Engineer: The target is the secretion system C-terminal sorting domain-containing protein from Flavivirga aquatica.

Target sequence: MPNPVSNVGNLIIDASVNENQKITYAFYTMQGNITGPLKELNINKGCNQIIVDLASHSNFLSNTMYVLIVNGNGWTKSIQIVTNN

Starting nanobody, numbered sequentially along the chain: QVQLQESGGGLVQAGDSLRLSCAASGRTSSIIAMGWFRQAPGKEREFVAGISWSSGSTHYADFVKGRFTISRDNVKNTVYLQMNSLKPEDTAVYYCAALGLDPSGSPTELYDYWGQGTQVTVSS

Modelled complex:
């Protein structure tokens, strides 16, 4: 189980992909509702570091679990985020 | 692959309590959150309660108003929904749902795994 990530600073997601592709990511509540904008990013074939600026998201409530969903071509990844006060 | 099986539904009278259980099997180490949803006839399915597997954080729909409590047993890979002070409007099929580390990629539904549902009927 990956550790929850706090809502300060940057989250770095390593992704190795076999083709250039557009990815999307967004944050969700446990109810399943999107919170904040859907973000789009182009990444290149090979190894990538996807930098997600958690500090710029103003919709987070303190001491609350959110899920970051990253969608690429043929893959999806979820990351648990637990905010601090 | 995760399989979910609900139990504990039944017919009760208004004011009674009921405890639902949801047992998870299969690749249960991949579960990061579980929750309960319900669907009454002719209505859309709605969120009831959810729990984070790692942190234990809970979240409830506003209509719960402190009457229901979600809990978990990580050893048994089971979540529970304790429902107190039941009302006729709580009558519905209750579904257990789970989110894993590698979801199916549907942006419109956070939870990828669903049980068959258990009927709860509250009579006056």
């Amino acid at each position: 189980m990956p550790n929850p990530v706090s809502n300060v600073g940057n989250l770095i997601i390593d992704a190795s992909v076999n083709e250039n592709q557009k990815i999307t990511y967004a944050f969700y509540t446990m109810q399943g509702n999107i919170t904040g904008p859907l973000k789009e990013l182009n990444i290149n074939k090979g190894c990538n570091q996807i930098i997600v600026d958690l500090a710029s998201h103003s919709n987070f409530l303190s001491n609350t679990m959110y899920v970051l969903i990253v969608n690429g071509n043929g893959w999806t990844k979820s990351i648990q985020i637990v905010t601090n006060n | 692959q995760v399989q979910l099986q609900e139990s504990g539904g039944g017919l009760v009278q208004a004011g009674d309590s009921l405890r639902l259980s949801c047992a998870a099997s299969g690749r249960t180490s991949s579960i990061i959150a579980m929750g309960w949803f319900r669907q009454a006839p002719g209505k859309e399915r709605e969120f009831v309660a959810g729990i984070s597997w790692s942190s234990g954080s809970t979240h409830y729909a506003d209509f719960v108003k402190g009457r229901f409590t979600i809990s978990r047993d990580n050893v048994k890979n089971t979540v529970y929904l304790q429902m107190n002070s039941l009302k006729p409007e709580d009558t519905a099929v209750y579904y257990c749902a789970a989110l894993g580390l590698d979801p199916s990629g549907s942006p419109t539904e956070l939870y990828d795994y669903w049980g068959q549902g258990t009927q709860v009927t509250v009579s006056s």

Analyst: All structures and binding outcomes here are computed from models of the complex, not measured.

Engineer: Does the binder attach better after the swap L99W in CDR3?

Analyst: No, it is predicted to attach less well. Tryptophan offers more surface than leucine, but neither version has a reliable pose, so contacts cannot explain the drop. The starting design remains the current lead.

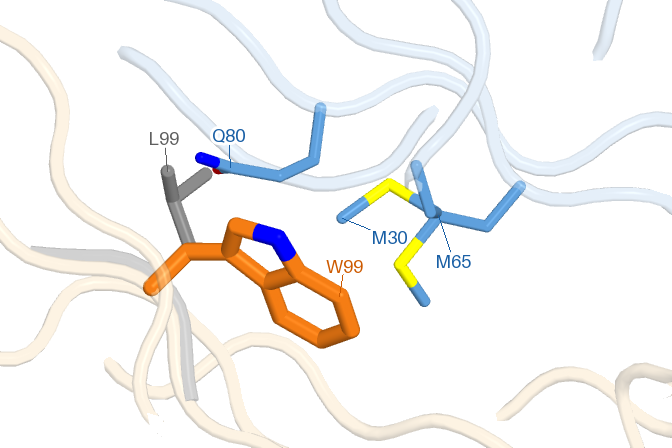
L99W near target Met30, Met65 and Gln80, with the old side chain gray, the new one orange and target residues blue. The close-ups each come from a single predicted structure, whose polar contacts are dashed; some don't hold up in repeat predictions, and the text doesn't count them.

Engineer: Verdict on S55R in CDR2?

Analyst: Neutral, by prediction. A long, positively charged side chain replaces a small hydroxyl group, and the binder's placement stays uncertain. Ser55 stays.

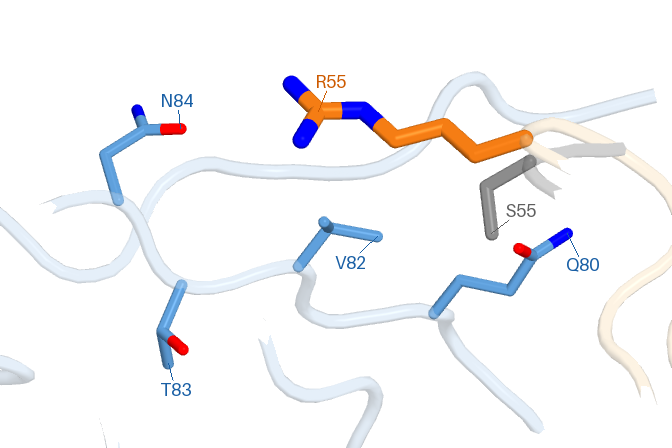
S55R with target Gln80, Val82, Thr83 and Asn84.

Engineer: True or false: L101V in CDR3 would boost affinity.

Analyst: False; predicted affinity stays level. Valine is shorter but still hydrophobic, and neither residue gives a dependable docking arrangement. The swap is left behind.

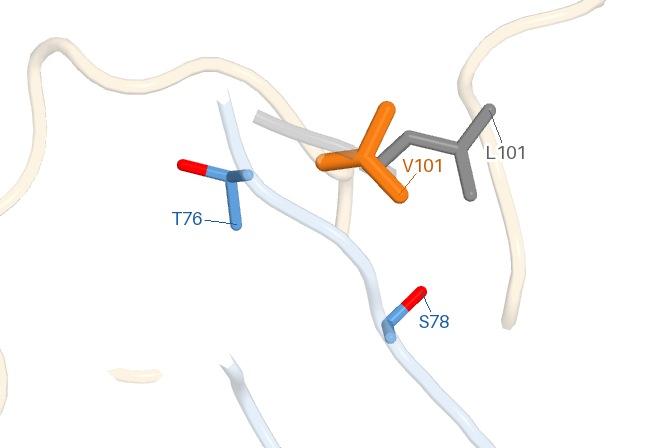
L101V with target Thr76 and Ser78.

Engineer: Is the L110Y variant, also in CDR3, a stronger binder than the current lead?

Analyst: No, it is predicted to be weaker, so Leu110 stays. Tyrosine adds a ring and a hydroxyl, but with both poses uncertain I can't name a cause.

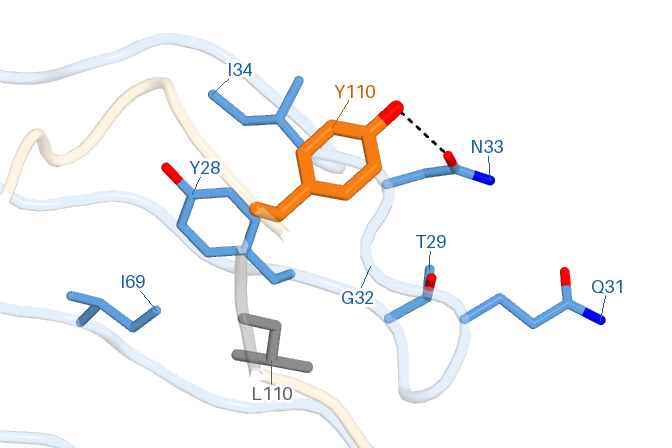
L110Y with target residues including Tyr28, Gln31, Gly32 and Ile69.

Engineer: Does L101Y make it attach better?

Analyst: No, less well in the model, and it is dropped. There is still no trustworthy interface. Since valine is tolerated here, the bulkier, more polar ring may be harder to accommodate.

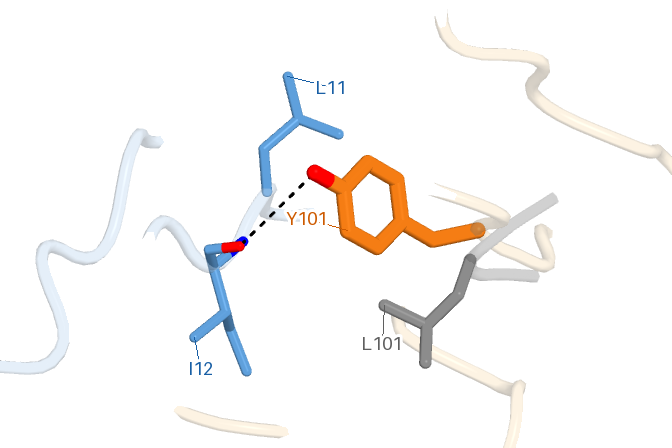
L101Y with target Leu11 and Ile12.

Engineer: And the verdict on L101M?

Analyst: Predicted neutral, with the pose still unresolved. Methionine, like valine, is a nonaromatic hydrophobe that offers no apparent advantage over leucine. The starting design remains the lead.

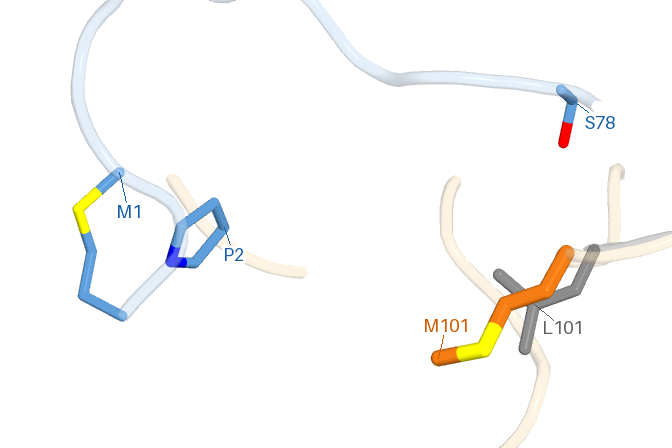
L101M with target Met1, Pro2 and Ser78.

Engineer: True or false: G105R in CDR3 would raise affinity.

Analyst: True, predicted affinity goes up. A credible pose appears, with Arg105 brushing the target's strand residues Tyr28, Ile69 and Asn71. Such light contact hardly explains the gain, so replacing a flexible glycine may also help organize the loop. This becomes the current lead.

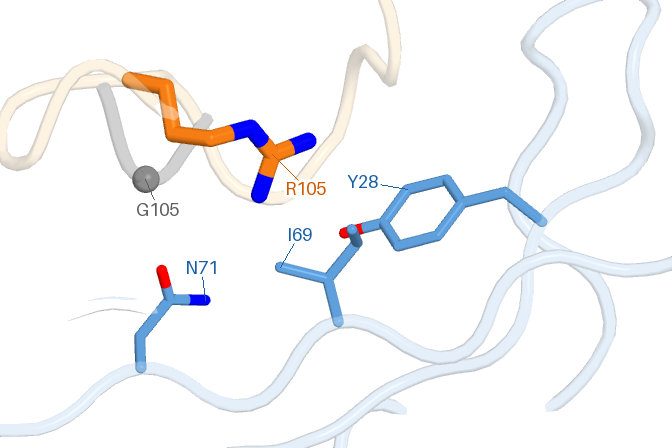
G105R with target Tyr28, Ile69 and Asn71.

Engineer: Is the variant with A33I in CDR1 stronger than that lead?

Analyst: Yes, stronger by prediction, and the swap is carried forward. Ala33 only grazes target Met30, whereas Ile33 rests against both Met30 and Val67. The larger hydrophobe probably fills space on this greasy patch, outweighing the loss of a hydrogen bond from binder Ser54 to target Gln80.

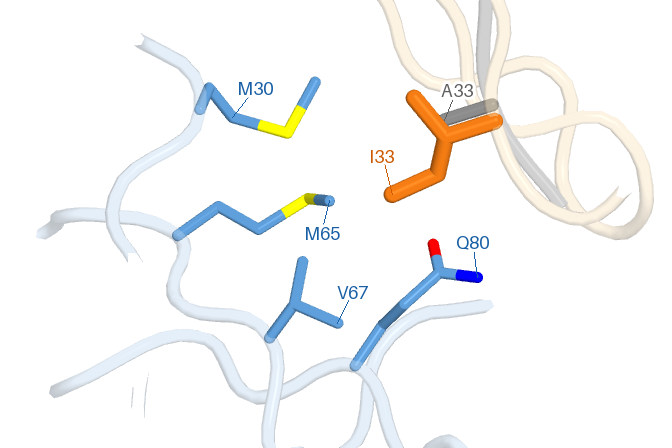
A33I with target Met30, Met65, Val67 and Gln80.

Engineer: Does it attach better after S57V/L99W/S106Y, spanning CDR2 and CDR3?

Analyst: Yes, it is predicted to attach better, and all three swaps join the lead. Val57 sits against target Met65, where serine only skims target Pro2. Trp99 extends leucine's contact with target Ile69 across Tyr28, Met30, Gly32 and Val67. Tyr106, replacing a serine with no lasting contact, hydrogen-bonds to target Tyr28 and lies against it, Ile69 and Asn71.

The pose also shifts. Binder Ser52, Ser55 and Pro103 pick up target Met65, Pro2 and Gly74, respectively. Binder Phe47 leaves target Met30, binder His59 leaves Met65, and binder Pro107 loses its backbone hydrogen bond to Tyr28. Covering more hydrophobic surface plausibly helps, but no single swap can take the credit. L99W alone is unfavorable in the starting design, so its value seems to depend on context.

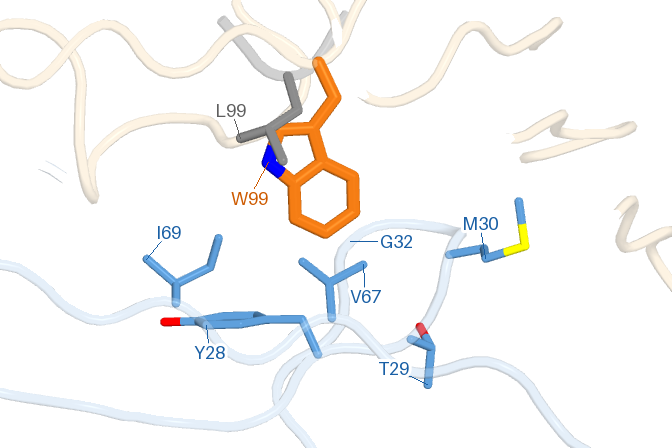
L99W with target Tyr28, Met30, Gly32, Val67 and Ile69.

Engineer: Verdict on S52N/S54P/L101V/P103T?

Analyst: Strongly detrimental in the prediction, so the lead stands. In the lead, Ser52 contacts target Met65 and hydrogen-bonds to Gln80, while Ser54 grazes target Met1 and Gln80. Leu101 meets target Ser78, and Pro103 meets target Gly74 and Trp75. The variant has no reliable pose at all. Moving prolines could reshape both loops, though the four effects can't be separated.

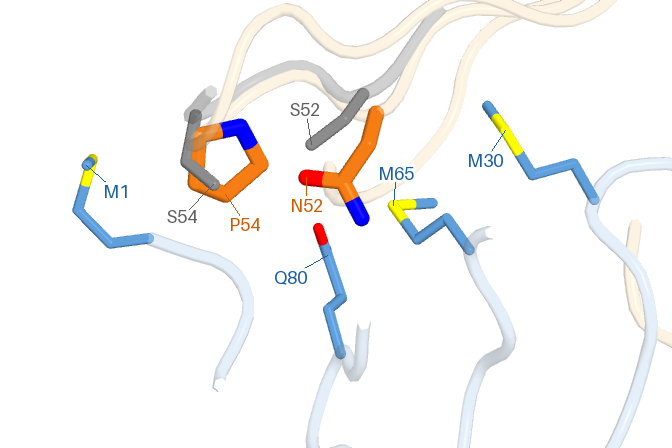
S52N and S54P, laid onto the earlier pose, with target Met1, Met30, Met65 and Gln80.

Engineer: True or false: D112N in CDR3 would improve affinity.

Analyst: False; predicted affinity falls sharply, and the lead keeps Asp112. Neither residue holds a steady contact with the target. Yet binder Trp99, Leu101 and Pro103 lose their contacts with target Gly32, Ser78 and Gly74, respectively. Removing the charge may alter how this version of the loop sits, an indirect effect at most.

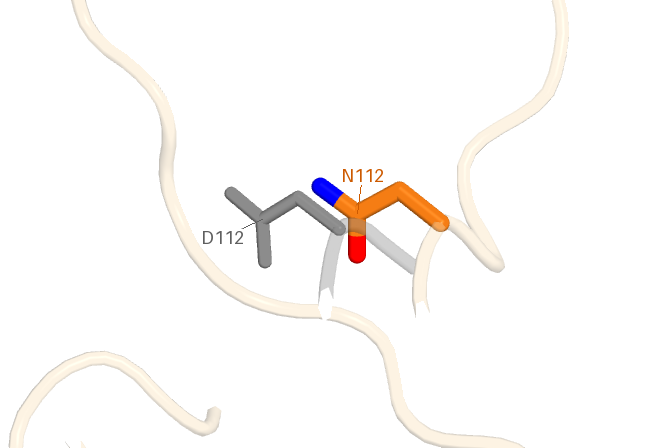
D112N, with no target residue close enough to be drawn.

Engineer: Is I32S/G50R/L101I/L110S stronger than the current lead?

Analyst: No, it is predicted to be far weaker and is discarded. No dependable pose remains. In the lead, Ile32 in CDR1 lightly touches target Val67, Ser78 and Gln80, and Gly50 in CDR2 skims target Met30. Leu101 meets target Ser78, and Leu110 lies against target Tyr28 and Gly32. The serines remove hydrophobic surface and arginine may crowd Met30, but any of the swaps could contribute.

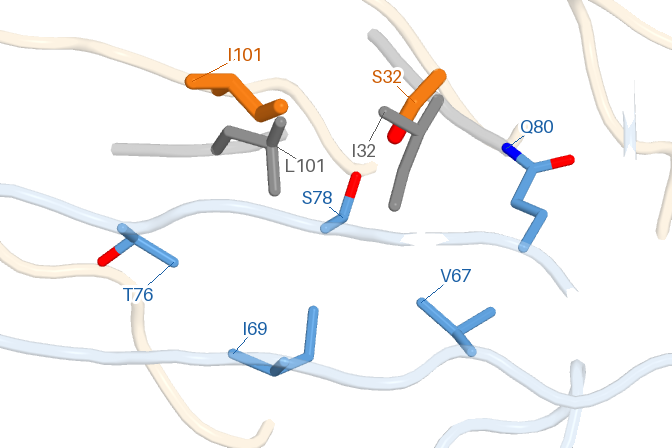
L101I and I32S, laid onto the earlier pose, with target Val67, Ile69, Thr76, Ser78 and Gln80.

Engineer: Does the binder attach better with S52G/S54F/Y106L/L110N?

Analyst: No, less well in the model, so the lead is unchanged. Gly52 lacks serine's hydrogen bond to target Gln80 and its contact with Met65, only brushing Met30 and Gln80. Phe54 and Leu106 find no steady partner, which gives up Tyr106's hold on target Tyr28, Ile69 and Asn71. Asn110 keeps target Gly32 but loses Tyr28. The binder gains hydrogen bonds to Gln80 from its Ile32 backbone and Ser55, and its Tyr111 reaches Gly32, but these apparently don't compensate.

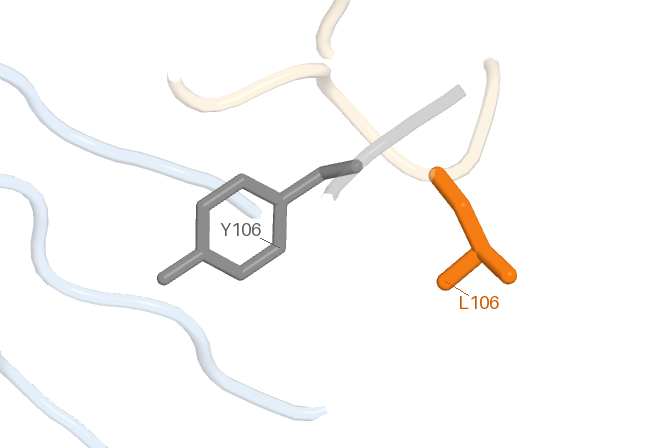
Y106L, with no target residue close enough to be drawn.

Engineer: Verdict on G100A in CDR3?

Analyst: Predicted neutral, and the lead keeps Gly100. Neither residue steadily engages the target. Binder Pro103 loses target Gly74, and binder Tyr106 loses target Ile69 and its hydrogen bond to Tyr28, which suggests those particular contacts are dispensable.

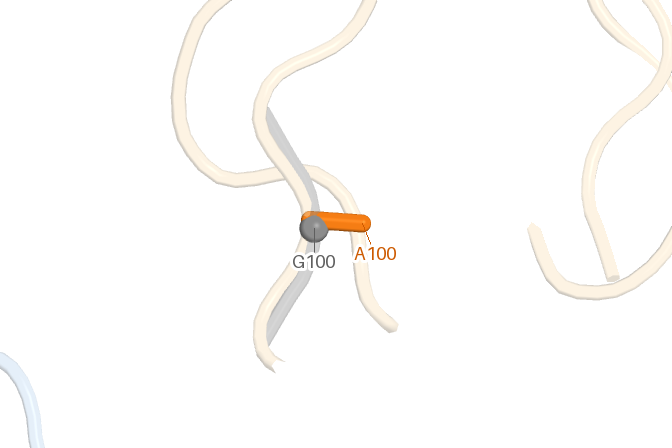
G100A, with no target residue close enough to be drawn.

Engineer: True or false: I32T/S55H/L101F/Y106F would boost affinity.

Analyst: False; predicted affinity drops a long way, and none is kept. Some contacts grow: Thr32 settles against target Gln80, Phe101 spreads from target Ser78 to Thr76 and Lys77, and binder Leu110 gains target Ile69. His55 retains target Pro2. But Phe106, lacking the hydroxyl, loses the bond to target Tyr28 and holds only Asn71. Binder Ser52 also loses its bond to Gln80, and binder Pro103 leaves target Gly74 and Trp75. Those losses together may outweigh the gains.

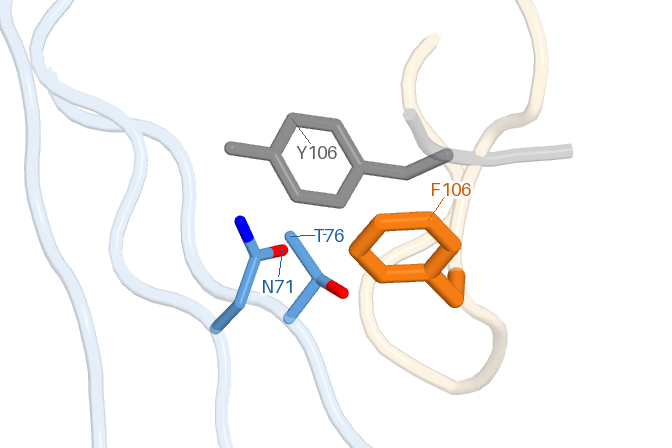
Y106F with target Asn71 and Thr76.

Engineer: Is S52D stronger than the current lead?

Analyst: No, it is predicted to be weaker, so Ser52 stays. Asp52 preserves the contact with target Met65 and the hydrogen bond to Gln80, and even presses closer against Gln80, so lost contacts don't explain it. A likely cost is partly burying a negative charge beside a hydrophobic methionine.

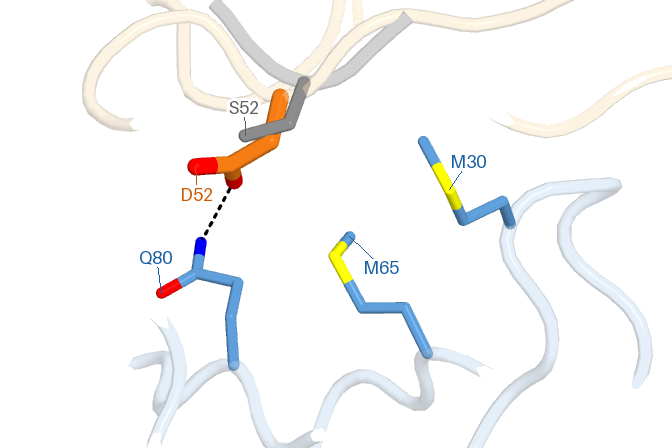
S52D with target Met30, Met65 and Gln80.

Engineer: Does it attach better after G100A/D102S/P103L/D112N, all in CDR3?

Analyst: Yes, it is predicted to attach better, and this becomes the lead. Leu103 keeps proline's contacts with target Gly74 and Trp75 and adds Thr76. Ser102 grazes target Asn71 and Thr76, where aspartate has no steady partner. Ala100 and Asn112 still make no lasting contact.

The loop's other contacts rearrange too. Binder Arg105 now lies against target Gly72 and hydrogen-bonds to Asn73 and the Lys22 backbone. Binder Tyr106 gives up its bond to target Tyr28 and its contacts with Ile69 and Asn71. It instead hydrogen-bonds to target Lys22 and Glu40 and rests against Thr24, Leu38 and Glu40. Since G100A alone is neutral and D112N alone very unfavorable, the gain probably needs the swap at 102 or 103, or the combination.

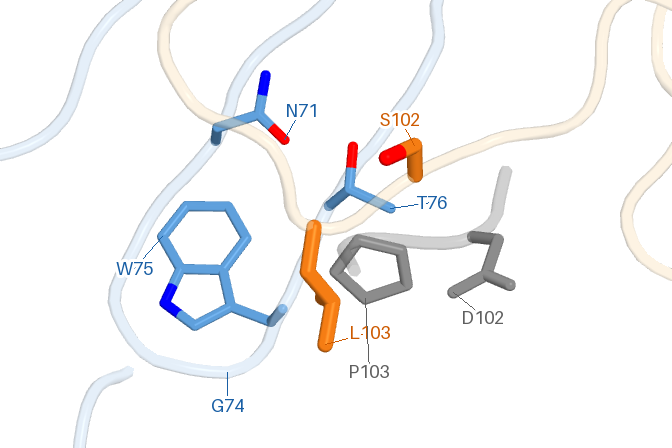
P103L and D102S with target Asn71, Gly74, Trp75 and Thr76.

Engineer: Which design is best overall?

Analyst: This last one, carrying A33I/S57V/L99W/G100A/D102S/P103L/G105R/S106Y/D112N. It is predicted to bind far better than the starting design, and its interface is modelled with confidence.

Final sequence: QVQLQESGGGLVQAGDSLRLSCAASGRTSSIIIMGWFRQAPGKEREFVAGISWSSGVTHYADFVKGRFTISRDNVKNTVYLQMNSLKPEDTAVYYCAAWALSLSRYPTELYNYWGQGTQVTVSS

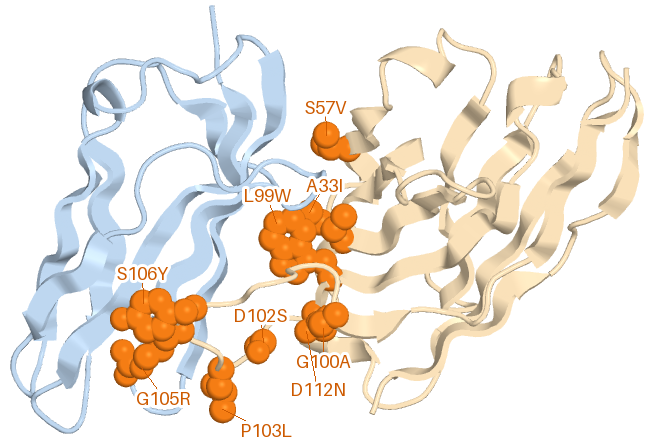
The whole final complex, with the target pale blue, the binder pale orange and side chains that differ from the start as orange spheres.

Engineer: What does this target want from a binder?

Analyst: The predictions favor hydrophobic cover over the target's Tyr28, Met30, Val67 and Ile69. A large aromatic at binder position 99 spans that patch, supported by Ile33 and His59 on Met30 and Leu110 on Tyr28. Binder Phe47 and Tyr111 meet target Gln31, and Tyr111 also hydrogen-bonds to the Met30 backbone.

On one side, they favor a small, neutral hydrogen-bonding residue at binder position 52 for target Gln80, with Val57 against target Met65 and Ser55 beside target Pro2. On the other, binder leucines at 101 and 103 cover target Gly74, Trp75, Thr76 and Ser78. Long side chains that can hydrogen-bond, binder Arg105 and Tyr106, reach the polar edge at target Lys22, Glu40 and Asn73.

They disfavor aspartate at binder position 52 and, less certainly, aromatics at 101. Polar replacements at 32 or 110 and removal of Tyr106's hydroxyl are also suspect, though they appear only in combinations. Finally, avoid judging a CDR3 swap apart from its context: L99W and D112N each lower predicted binding alone, yet both belong to the best design.